Mutations in a nanobody designed against a DinB-like domain-containing protein

The target is a DinB-like domain-containing protein from Chloroflexota.

Target sequence: MESNELIIDGLGRVNQLLHRVLKDLPFEMLNEMPSKDTNSISWLLWHLTRVQDHHLSDLEGVPQLWVSSNFYAQFEMDPNGDETGNGHTIEQVKAFNVKDSMLLTRYNDAVFARAKRYLPQLTCKDFNRVLDEPQYDPMPTVGVRLVSVLSDNTQHVGQALFVRGMLQGFGWRV

Starting nanobody binder, numbered sequentially along the chain: QVQLQESGGGLVQPGGSLRLSCAASGTIISLTGMGWYRQAPGKERELVASIFVNGNTYYAESVEGRFTISRDNVKNTLYLQMNSLKPEDTAMYYCRDYNTSSWGQGTQVTVSS

The predicted pose of the binder on its target:
């Protein structure tokens, strides 16, 4: 299995778990924060998809689907491509409200479909290309960035499954 | 098999109070999210209130401040305390077990004016 195939398989598992956490999810759970200092299911799934869209678009050198496919308008948000939810305050998480869980599945499906078209084009040499990000030492490679995206997405989709278990009960814990 | 039995409905004047009960068997209500829903004639069934496994509660905007959901884990019974009742609260009220998506048969609440 090549490195690009490993990343695709990992992101595909994230996509499958995103669909699972939203399947038959009662609406009252979608935006519920399980405690005052925690993220909601909707925020977690939006955030992870924003992270994938942001970084894969940057690596490929194309506009984010957030803007180019008007997802920002469907979410009733600004088209700001730098907004991924990173550093959001509790008040910003509370204000985050998705009215239809289908928006979350449509956005992740679109971003993952693009990843499946782009990632097979990457060679071993492409994975070793150093990104011009001087705020990091050492500066990350394409491969390091892709692992970072996969790690972020896996953590956040796992958190969403945990939150559903905290609210709904059995079937969402391990 | 989950069974949910609602009771405590009836006829009440505007501004009055009622307490609905949902006796559960075949499930442990402390281990599942539970909800109260209602359906008025000619309308879709709508959420009234939920209590989640972790104890968090959720209320529809139309009932917030007037209704209180609670549970008694010893009696395995869900409650809905309804205060300051309005004619718009007239409906069949159902309890729901989120884990199995099981419903009770309902109890009628009628607020006459």
């Amino acid at each position: 299995m090549e490195s690009n195939e490993l990343i695709i398989d990992g992101l595909g598992r994230v996509n499958q778990l995103l669909h699972r956490v939203l399947k038959d999810l009662p609406f009252e759970m979608l935006n519920e924060m399980p405690s005052k200092d925690t993220n909601s299911i909707s925020w977690l799934l939006w955030h992870l998809t924003r992270v994938q869209d942001h970084h894969l678009s940057d690596l490929e050198g194309v506009p984010q689907l957030w803007v180019s496919s008007n997802f920002y308008a469907q979410f009733e948000m600004d088209p700001n491509g730098d907004e991924t939810g990173n550093g959001h305050t509790i008040e910003q998480v509370k204000a985050f409200n998705v009215k239809d869980s289908m928006l979350l599945t449509r956005y992740n499906d679109a971003v993952f479909a693009r990843a499946k078209r782009y990632l097979p084009q990457l060679t071993c040499k492409d994975f070793n290309r150093v990104l011009d990000e001087p705020q990091y030492d050492p500066m990350p490679t394409v491969g390091v960035r892709l692992v970072s995206v996969l790690s972020d997405n896996t953590q956040h989709v796992g958190q969403a499954l945990f939150v559903r278990g905290m609210l709904q009960g059995f079937g969402w814990r391990v | 098999q989950v069974q949910l039995q609602e009771s405590g409905g009836g006829l009440v004047q505007p501004g009055g109070s009622l307490r609905l009960s949902c006796a559960a068997s075949g499930t442990i209500i402390s281990l599942t999210g539970m909800g109260w829903y209602r359906q008025a004639p000619g309308k879709e069934r709508e959420l009234v209130a939920s209590i989640f496994v972790n104890g968090n509660t959720y209320y529809a905007e139309s009932v917030e401040g007037r209704f209180t959901i609670s549970r008694d884990n010893v009696k395995n019974t869900l409650y809905l305390q309804m205060n300051s009742l309005k004619p718009e609260d007239t409906a069949m009220y159902y309890c729901r077990d989120y884990n199995t998506s099981s419903w009770g048969q309902g109890t009628q609440v009628t607020v006459s004016s």

Every structure and binding outcome described here is computed, and none comes from an experiment.

Trial 1. The mutation S101D changes a binder CDR3 serine that has no lasting contact with the target. Given S101D, predicted binding rises. The aspartate makes no lasting contact either, so the interface does not explain the gain. The S101D variant becomes the current lead.

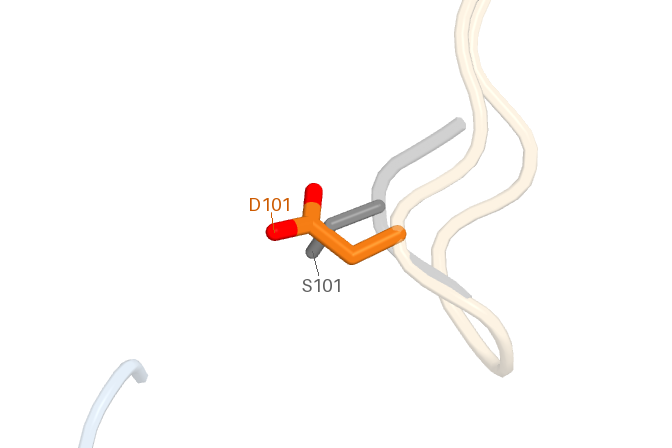
Close-up of S101D, with the old side chain gray and the new one orange; target residues, blue in these views, are too distant to be drawn here. Dashes in these pictures mark polar contacts in a single prediction; the text counts only contacts that most of the models share.

Trial 2. V53L and N56P both lie in CDR2. V53 packs against target L167 and shares a backbone hydrogen bond with it, while N56 hydrogen-bonds to target E32 and the backbone of M33 and P34. With both mutations, binding would probably be severely compromised. The variant cannot be placed on the target with confidence. Proline lacks the asparagine's hydrogen-bonding groups and may distort the loop, but the larger leucine could also contribute. The current lead stands.

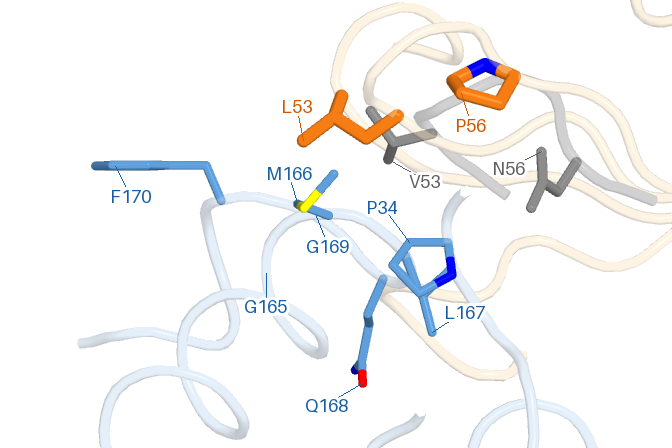
V53L and N56P, with target P34 and the stretch from G165 to F170.

Trial 3. S50G removes a CDR2 hydroxyl that hydrogen-bonds to target E28, and V53T makes the valine against target L167 polar. This variant is thought to be far less able to bind than the current lead, which is retained. G50 has no lasting contact. T53 keeps the backbone bond, adds hydrogen bonds to the backbone of target L167, Q168 and G169, and shifts its packing from L167 to G169, a contact that binder N99 loses. The new polar bonds apparently fail to offset the losses, though neither mutation can be blamed alone.

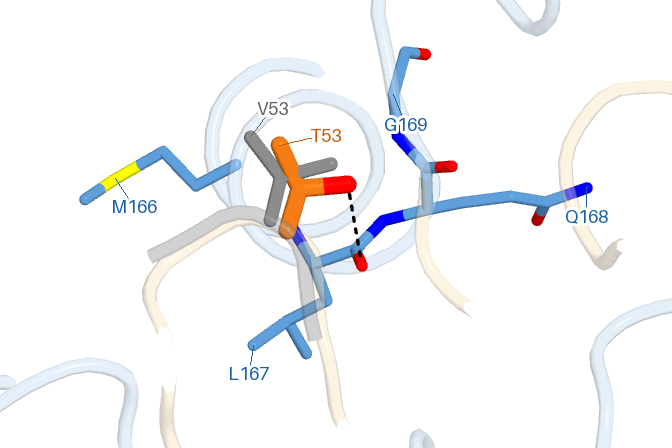
V53T, with target M166, L167, Q168 and G169.

Trial 4. F52H replaces a CDR2 phenylalanine that rests against target E28, M29, E32 and L167. The model points to greatly impaired binding, and the current lead is unchanged. No reliable binding pose emerges. Histidine's smaller, more polar ring is probably a poor match for the nonpolar surface offered by the target's methionine, leucine and glutamate stems.

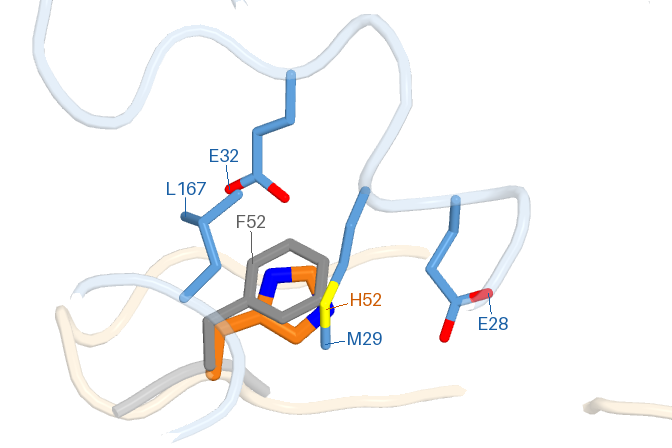
F52H, with target E28, M29, E32 and L167.

Trial 5. F52M puts a flexible, nonpolar chain in place of the same ring against target E28, M29, E32 and L167. Following F52M, predicted binding is reduced, so the current lead stays. M52 touches the same residues, but hydrogen bonds disappear between binder framework residue Y37 and target E28, and between binder N56 and the target P34 backbone. Methionine seems to preserve the packing without supporting its neighbors as a rigid ring does.

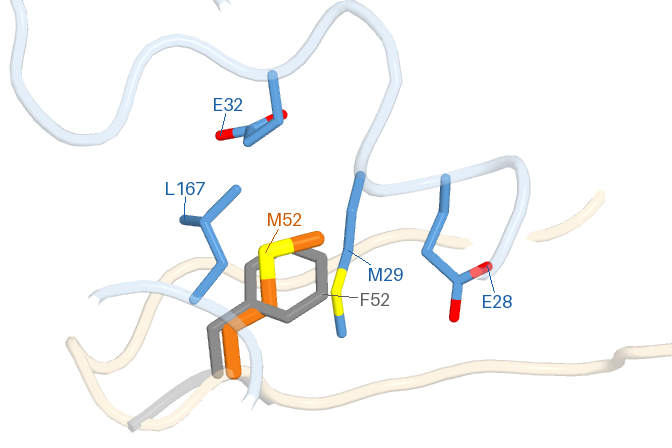
F52M, with target E28, M29, E32 and L167.

Trial 6. G33A adds a methyl group to a CDR1 glycine whose backbone hydrogen-bonds to that of target Q168. Against the current lead, computed binding is stronger. A33 keeps the bond and now also packs against Q168. The methyl probably fills a small gap, and it may stiffen the loop as well. G33A joins S101D in the current lead.

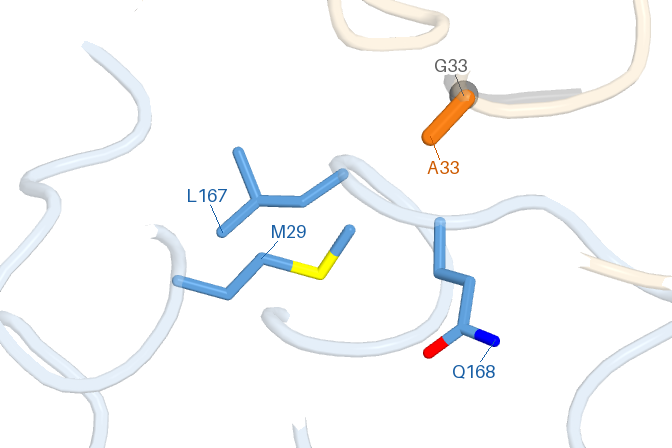
G33A, with target M29, L167 and Q168.

Trial 7. F52W enlarges the binder ring that lies against target E28, M29, E32 and L167. Given F52W, predicted binding drops sharply, and the mutation is not kept. W52 reaches the same residues, but binder S50 loses its hydrogen bond to target E28, binder N54 its backbone bond to target M166, and binder Y98 its packing on target M29. The bulkier indole likely pushes the surrounding contacts apart.

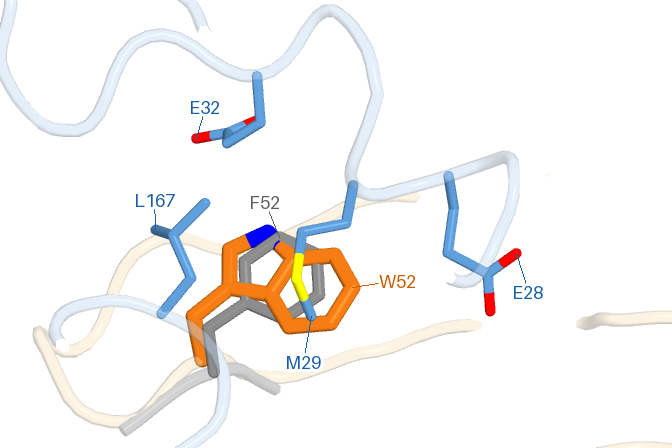
F52W, with target E28, M29, E32 and L167.

Trial 8. S50R and Y58S change two CDR2 residues that meet target E28, the serine through a hydrogen bond and the tyrosine through packing. If both were made, binding would probably be badly compromised. The prediction settles on no dependable pose. Although arginine complements glutamate in charge, it may not fit a serine's space, and Y58S removes a packing surface at the same time. Neither is carried forward.

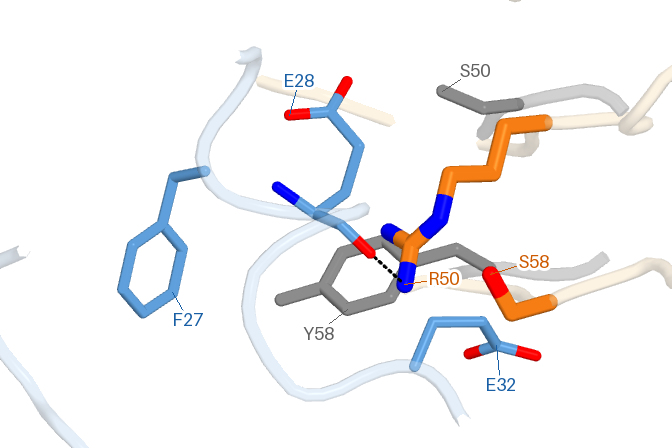
S50R and Y58S, with target F27, E28 and E32.

Trial 9. L31V shortens a CDR1 leucine that only grazes target Q168, G169 and F170, and S50N replaces the serine bonded to target E28. The variant is expected to be much less able to bind, leaving the current lead in place. V31 gains packing and a backbone bond with target F170, while N50 scarcely reaches E28. Binder V53 picks up target G169, and binder N99 loses a hydrogen bond to the target Q168 backbone while gaining one to that of F170. This suggests an unfavorable shift across the interface, but its cause is not isolated.

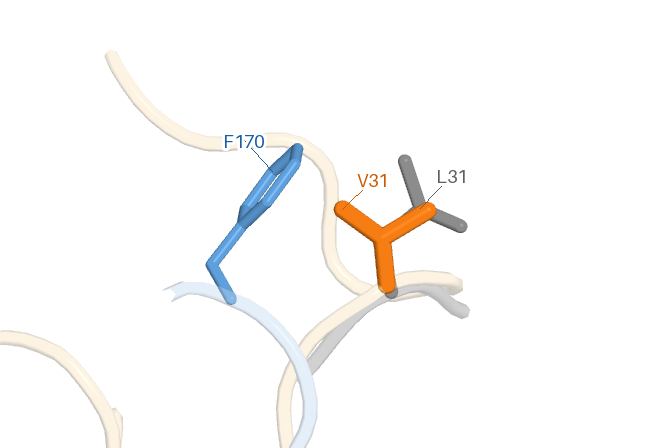
L31V, with target F170.

Trial 10. F52N substitutes a small amide for the binder ring against target E28, M29, E32 and L167. The model indicates heavily impaired binding, and the current lead is kept. As with histidine, the binder finds no convincing position. Both results suggest that a smaller, polar side chain cannot cover this patch.

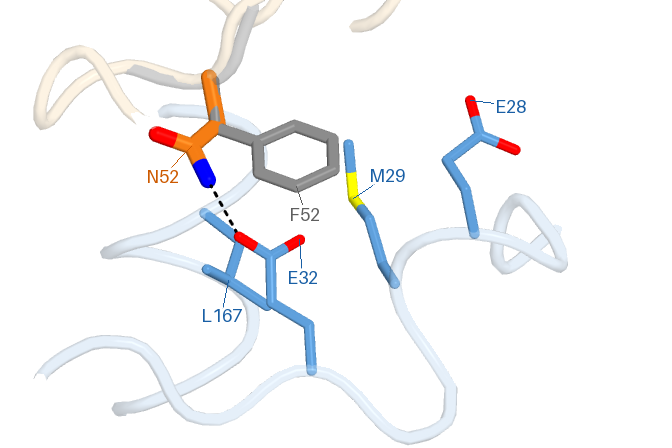
F52N, with target E28, M29, E32 and L167.

Trial 11. R96Y and N99L both lie in CDR3. R96 has no lasting target contact, whereas N99 in the current lead packs against target Q168 and G171 and hydrogen-bonds to the backbone of Q168 and W172. Following these mutations, predicted binding is enhanced. Y96 still makes no steady contact. L99 gives up the hydrogen bonds and packs across target Q168, G169, G171 and W172, while binder S50 loses its bond to target E28. Broader nonpolar contact may explain the gain, although an indirect effect of R96Y cannot be excluded. Both mutations enter the current lead.

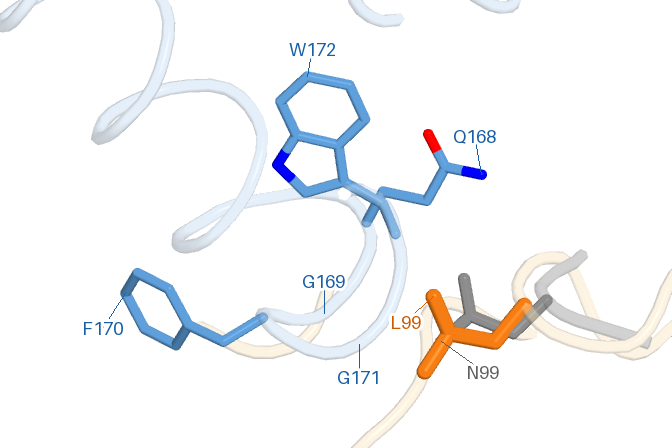
N99L, with target Q168, G169, F170, G171 and W172.

Trial 12. Y58S is now paired with Y98K. Y58 packs against target E28, while Y98 in CDR3 covers target P26, E28 and M29, hydrogen-bonds to E28, and bonds through its backbone to Q168. Relative to the current lead, modelled binding is weaker. S58 hardly meets E28. K98 forms a salt bridge with E28 and keeps the M29 and Q168 contacts but loses P26, and binder L99 no longer packs on Q168. The charge pair seems insufficient to replace two aromatic surfaces, and neither mutation is kept.

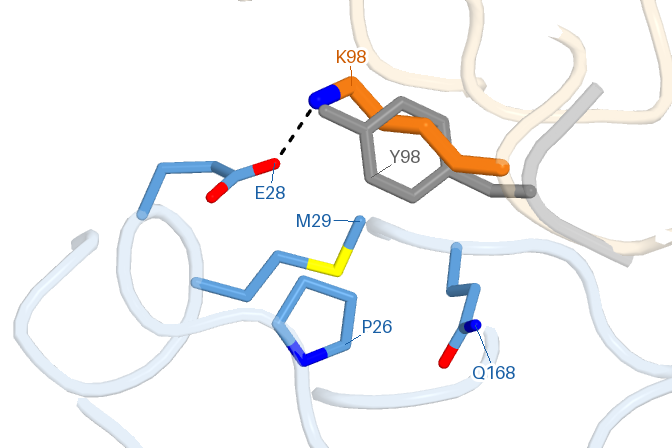
Y98K, with target P26, E28, M29 and Q168.

Trial 13. A33D introduces a charge at the binder alanine that packs against target Q168 and shares a backbone bond with it. Given A33D, predicted binding drops steeply, so the current lead keeps alanine. No trustworthy pose is found. A space that suits a methyl group is probably too tight, or too shielded from water, for a carboxylate.

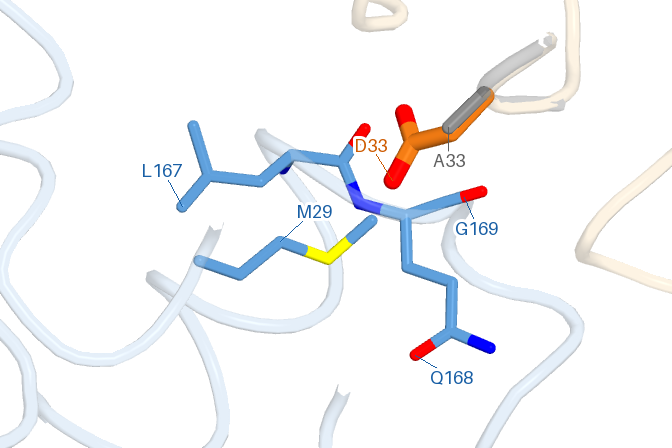
A33D, laid onto the earlier design's pose, with target M29, L167, Q168 and G169.

Trial 14. F52Y adds a hydroxyl to the ring against target E28, M29, E32 and L167, and L99V shortens the leucine against target Q168, G169, G171 and W172. With this pair, binding would probably be greatly compromised. Y52 retains its packing and adds a hydrogen bond to the E28 backbone, but V99 reaches only G169 and G171. Losing Q168 and W172 is a plausible cause, though the hydroxyl may carry its own cost. The current lead remains.

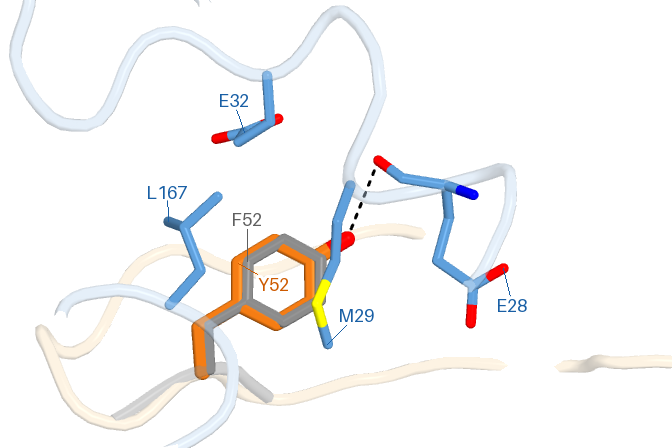
F52Y, with target E28, M29, E32 and L167.

Trial 15. T32Q lengthens a CDR1 threonine that brushes target Q168, and L99Q replaces the leucine spanning target Q168, G169, G171 and W172. The variant is predicted to be far less able to bind and is set aside. Neither glutamine holds a target contact. Binder V53 gains packing on Q168, but binder A33 and Y98 both lose their backbone bonds to it. Either mutation may loosen the hold on this part of the target.

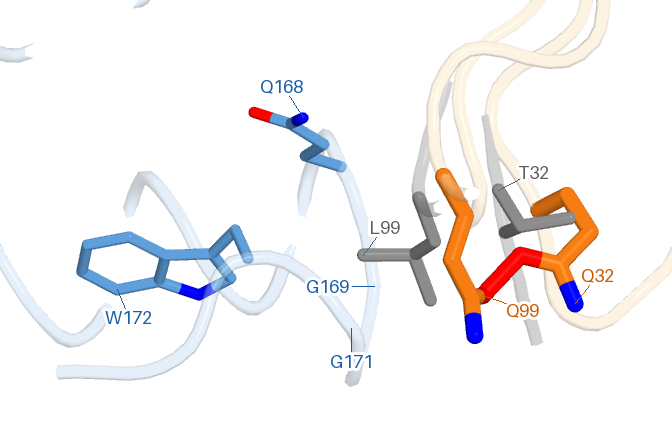
L99Q and T32Q, with target Q168, G169, G171 and W172.

Trial 16. Y58R exchanges the binder tyrosine packed against target E28 for a positively charged side chain. The model points to impaired binding, and the current lead is retained. R58 packs against target E32 instead and forms a salt bridge with it, while binder Y37 regains a hydrogen bond to E28. Tyrosine packing on E28 appears to be worth more than these polar contacts, which is consistent with both variants containing Y58S.

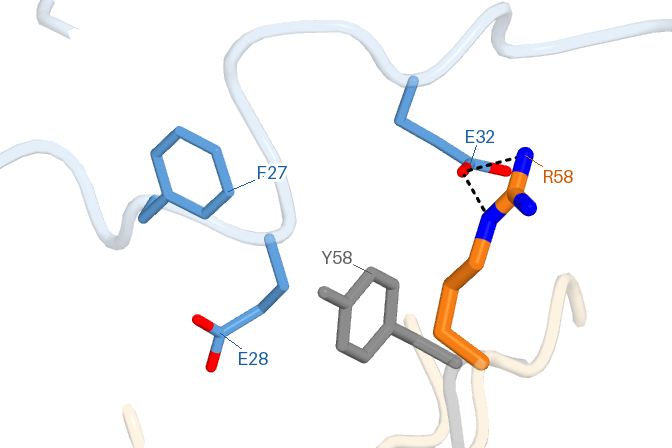
Y58R, with target F27, E28 and E32.

Trial 17. N54S shortens a CDR2 asparagine that hydrogen-bonds to the target P34 backbone and shares a backbone bond with target M166. Y98F removes the hydroxyl from the tyrosine that covers target P26, E28 and M29 and bonds to E28. Following these mutations, predicted binding is greatly reduced. S54 keeps the M166 bond but only packs against P34. F98 keeps its packing and its backbone bond to target Q168 but loses the E28 hydrogen bond, and binder L99 slips off Q168. The lost hydrogen bonds probably matter, in unknown proportions, and neither mutation is kept.

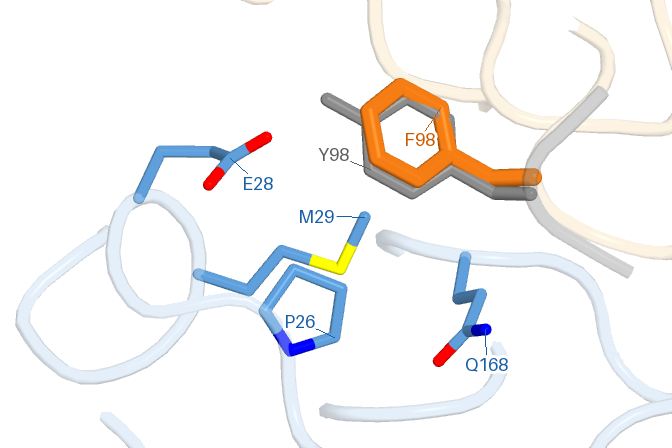
Y98F, with target P26, E28, M29 and Q168.

The best design is the one from trial 11, carrying G33A, R96Y, N99L and S101D. Its interface is modelled with confidence, and it is predicted to bind far better than the starting nanobody.

Final sequence: QVQLQESGGGLVQPGGSLRLSCAASGTIISLTAMGWYRQAPGKERELVASIFVNGNTYYAESVEGRFTISRDNVKNTLYLQMNSLKPEDTAMYYCYDYLTDSWGQGTQVTVSS

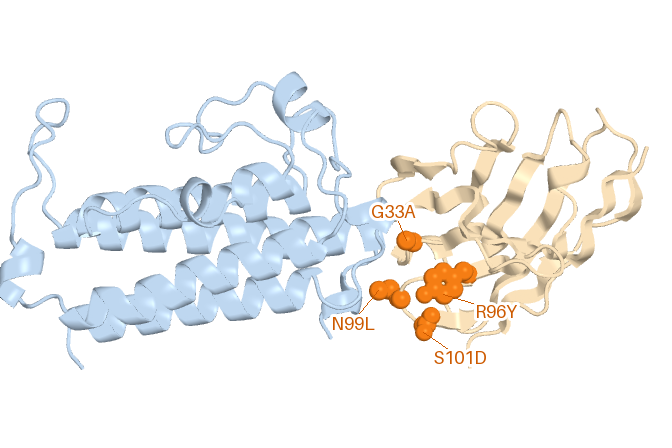
The final complex, with the target pale blue, the binder pale orange, and side chains that differ from the start as orange spheres.

The predictions favor a binder that joins two parts of this target, P26 to P34 and M166 to W172. Binder position 52 bridges them and does best with phenylalanine: methionine is weaker, while tryptophan, histidine and asparagine are far weaker. Around target E28, the favored design keeps packing from binder framework residue L47, Y58 and Y98, with Y98 also supplying a hydrogen bond. Binder N54 and N56 provide amides for the target's E32 to P34 loop, although these were changed only alongside other mutations.

Along the second part, the favored design keeps backbone bonds from binder N54 to target M166, from V53 to L167, and from A33 and Y98 to Q168. It has small nonpolar side chains at binder positions 33 and 53, and a leucine at 99 long enough to reach both target Q168 and W172. The support for valine at 53 and leucine at 99 comes only from paired mutations, and binder Y96 and D101 are retained without any contact that explains a benefit.

The predictions argue against a carboxylate at binder position 33, a smaller polar or bulkier residue at 52, and trading the tyrosines at 58 and 98 for salt bridges. Every variant altering binder S50 fares much worse, but each has a second mutation, and the best design does without that serine's hydrogen bond. Overall, the predictions favor close packing and intact existing backbone bonds over added polar contacts.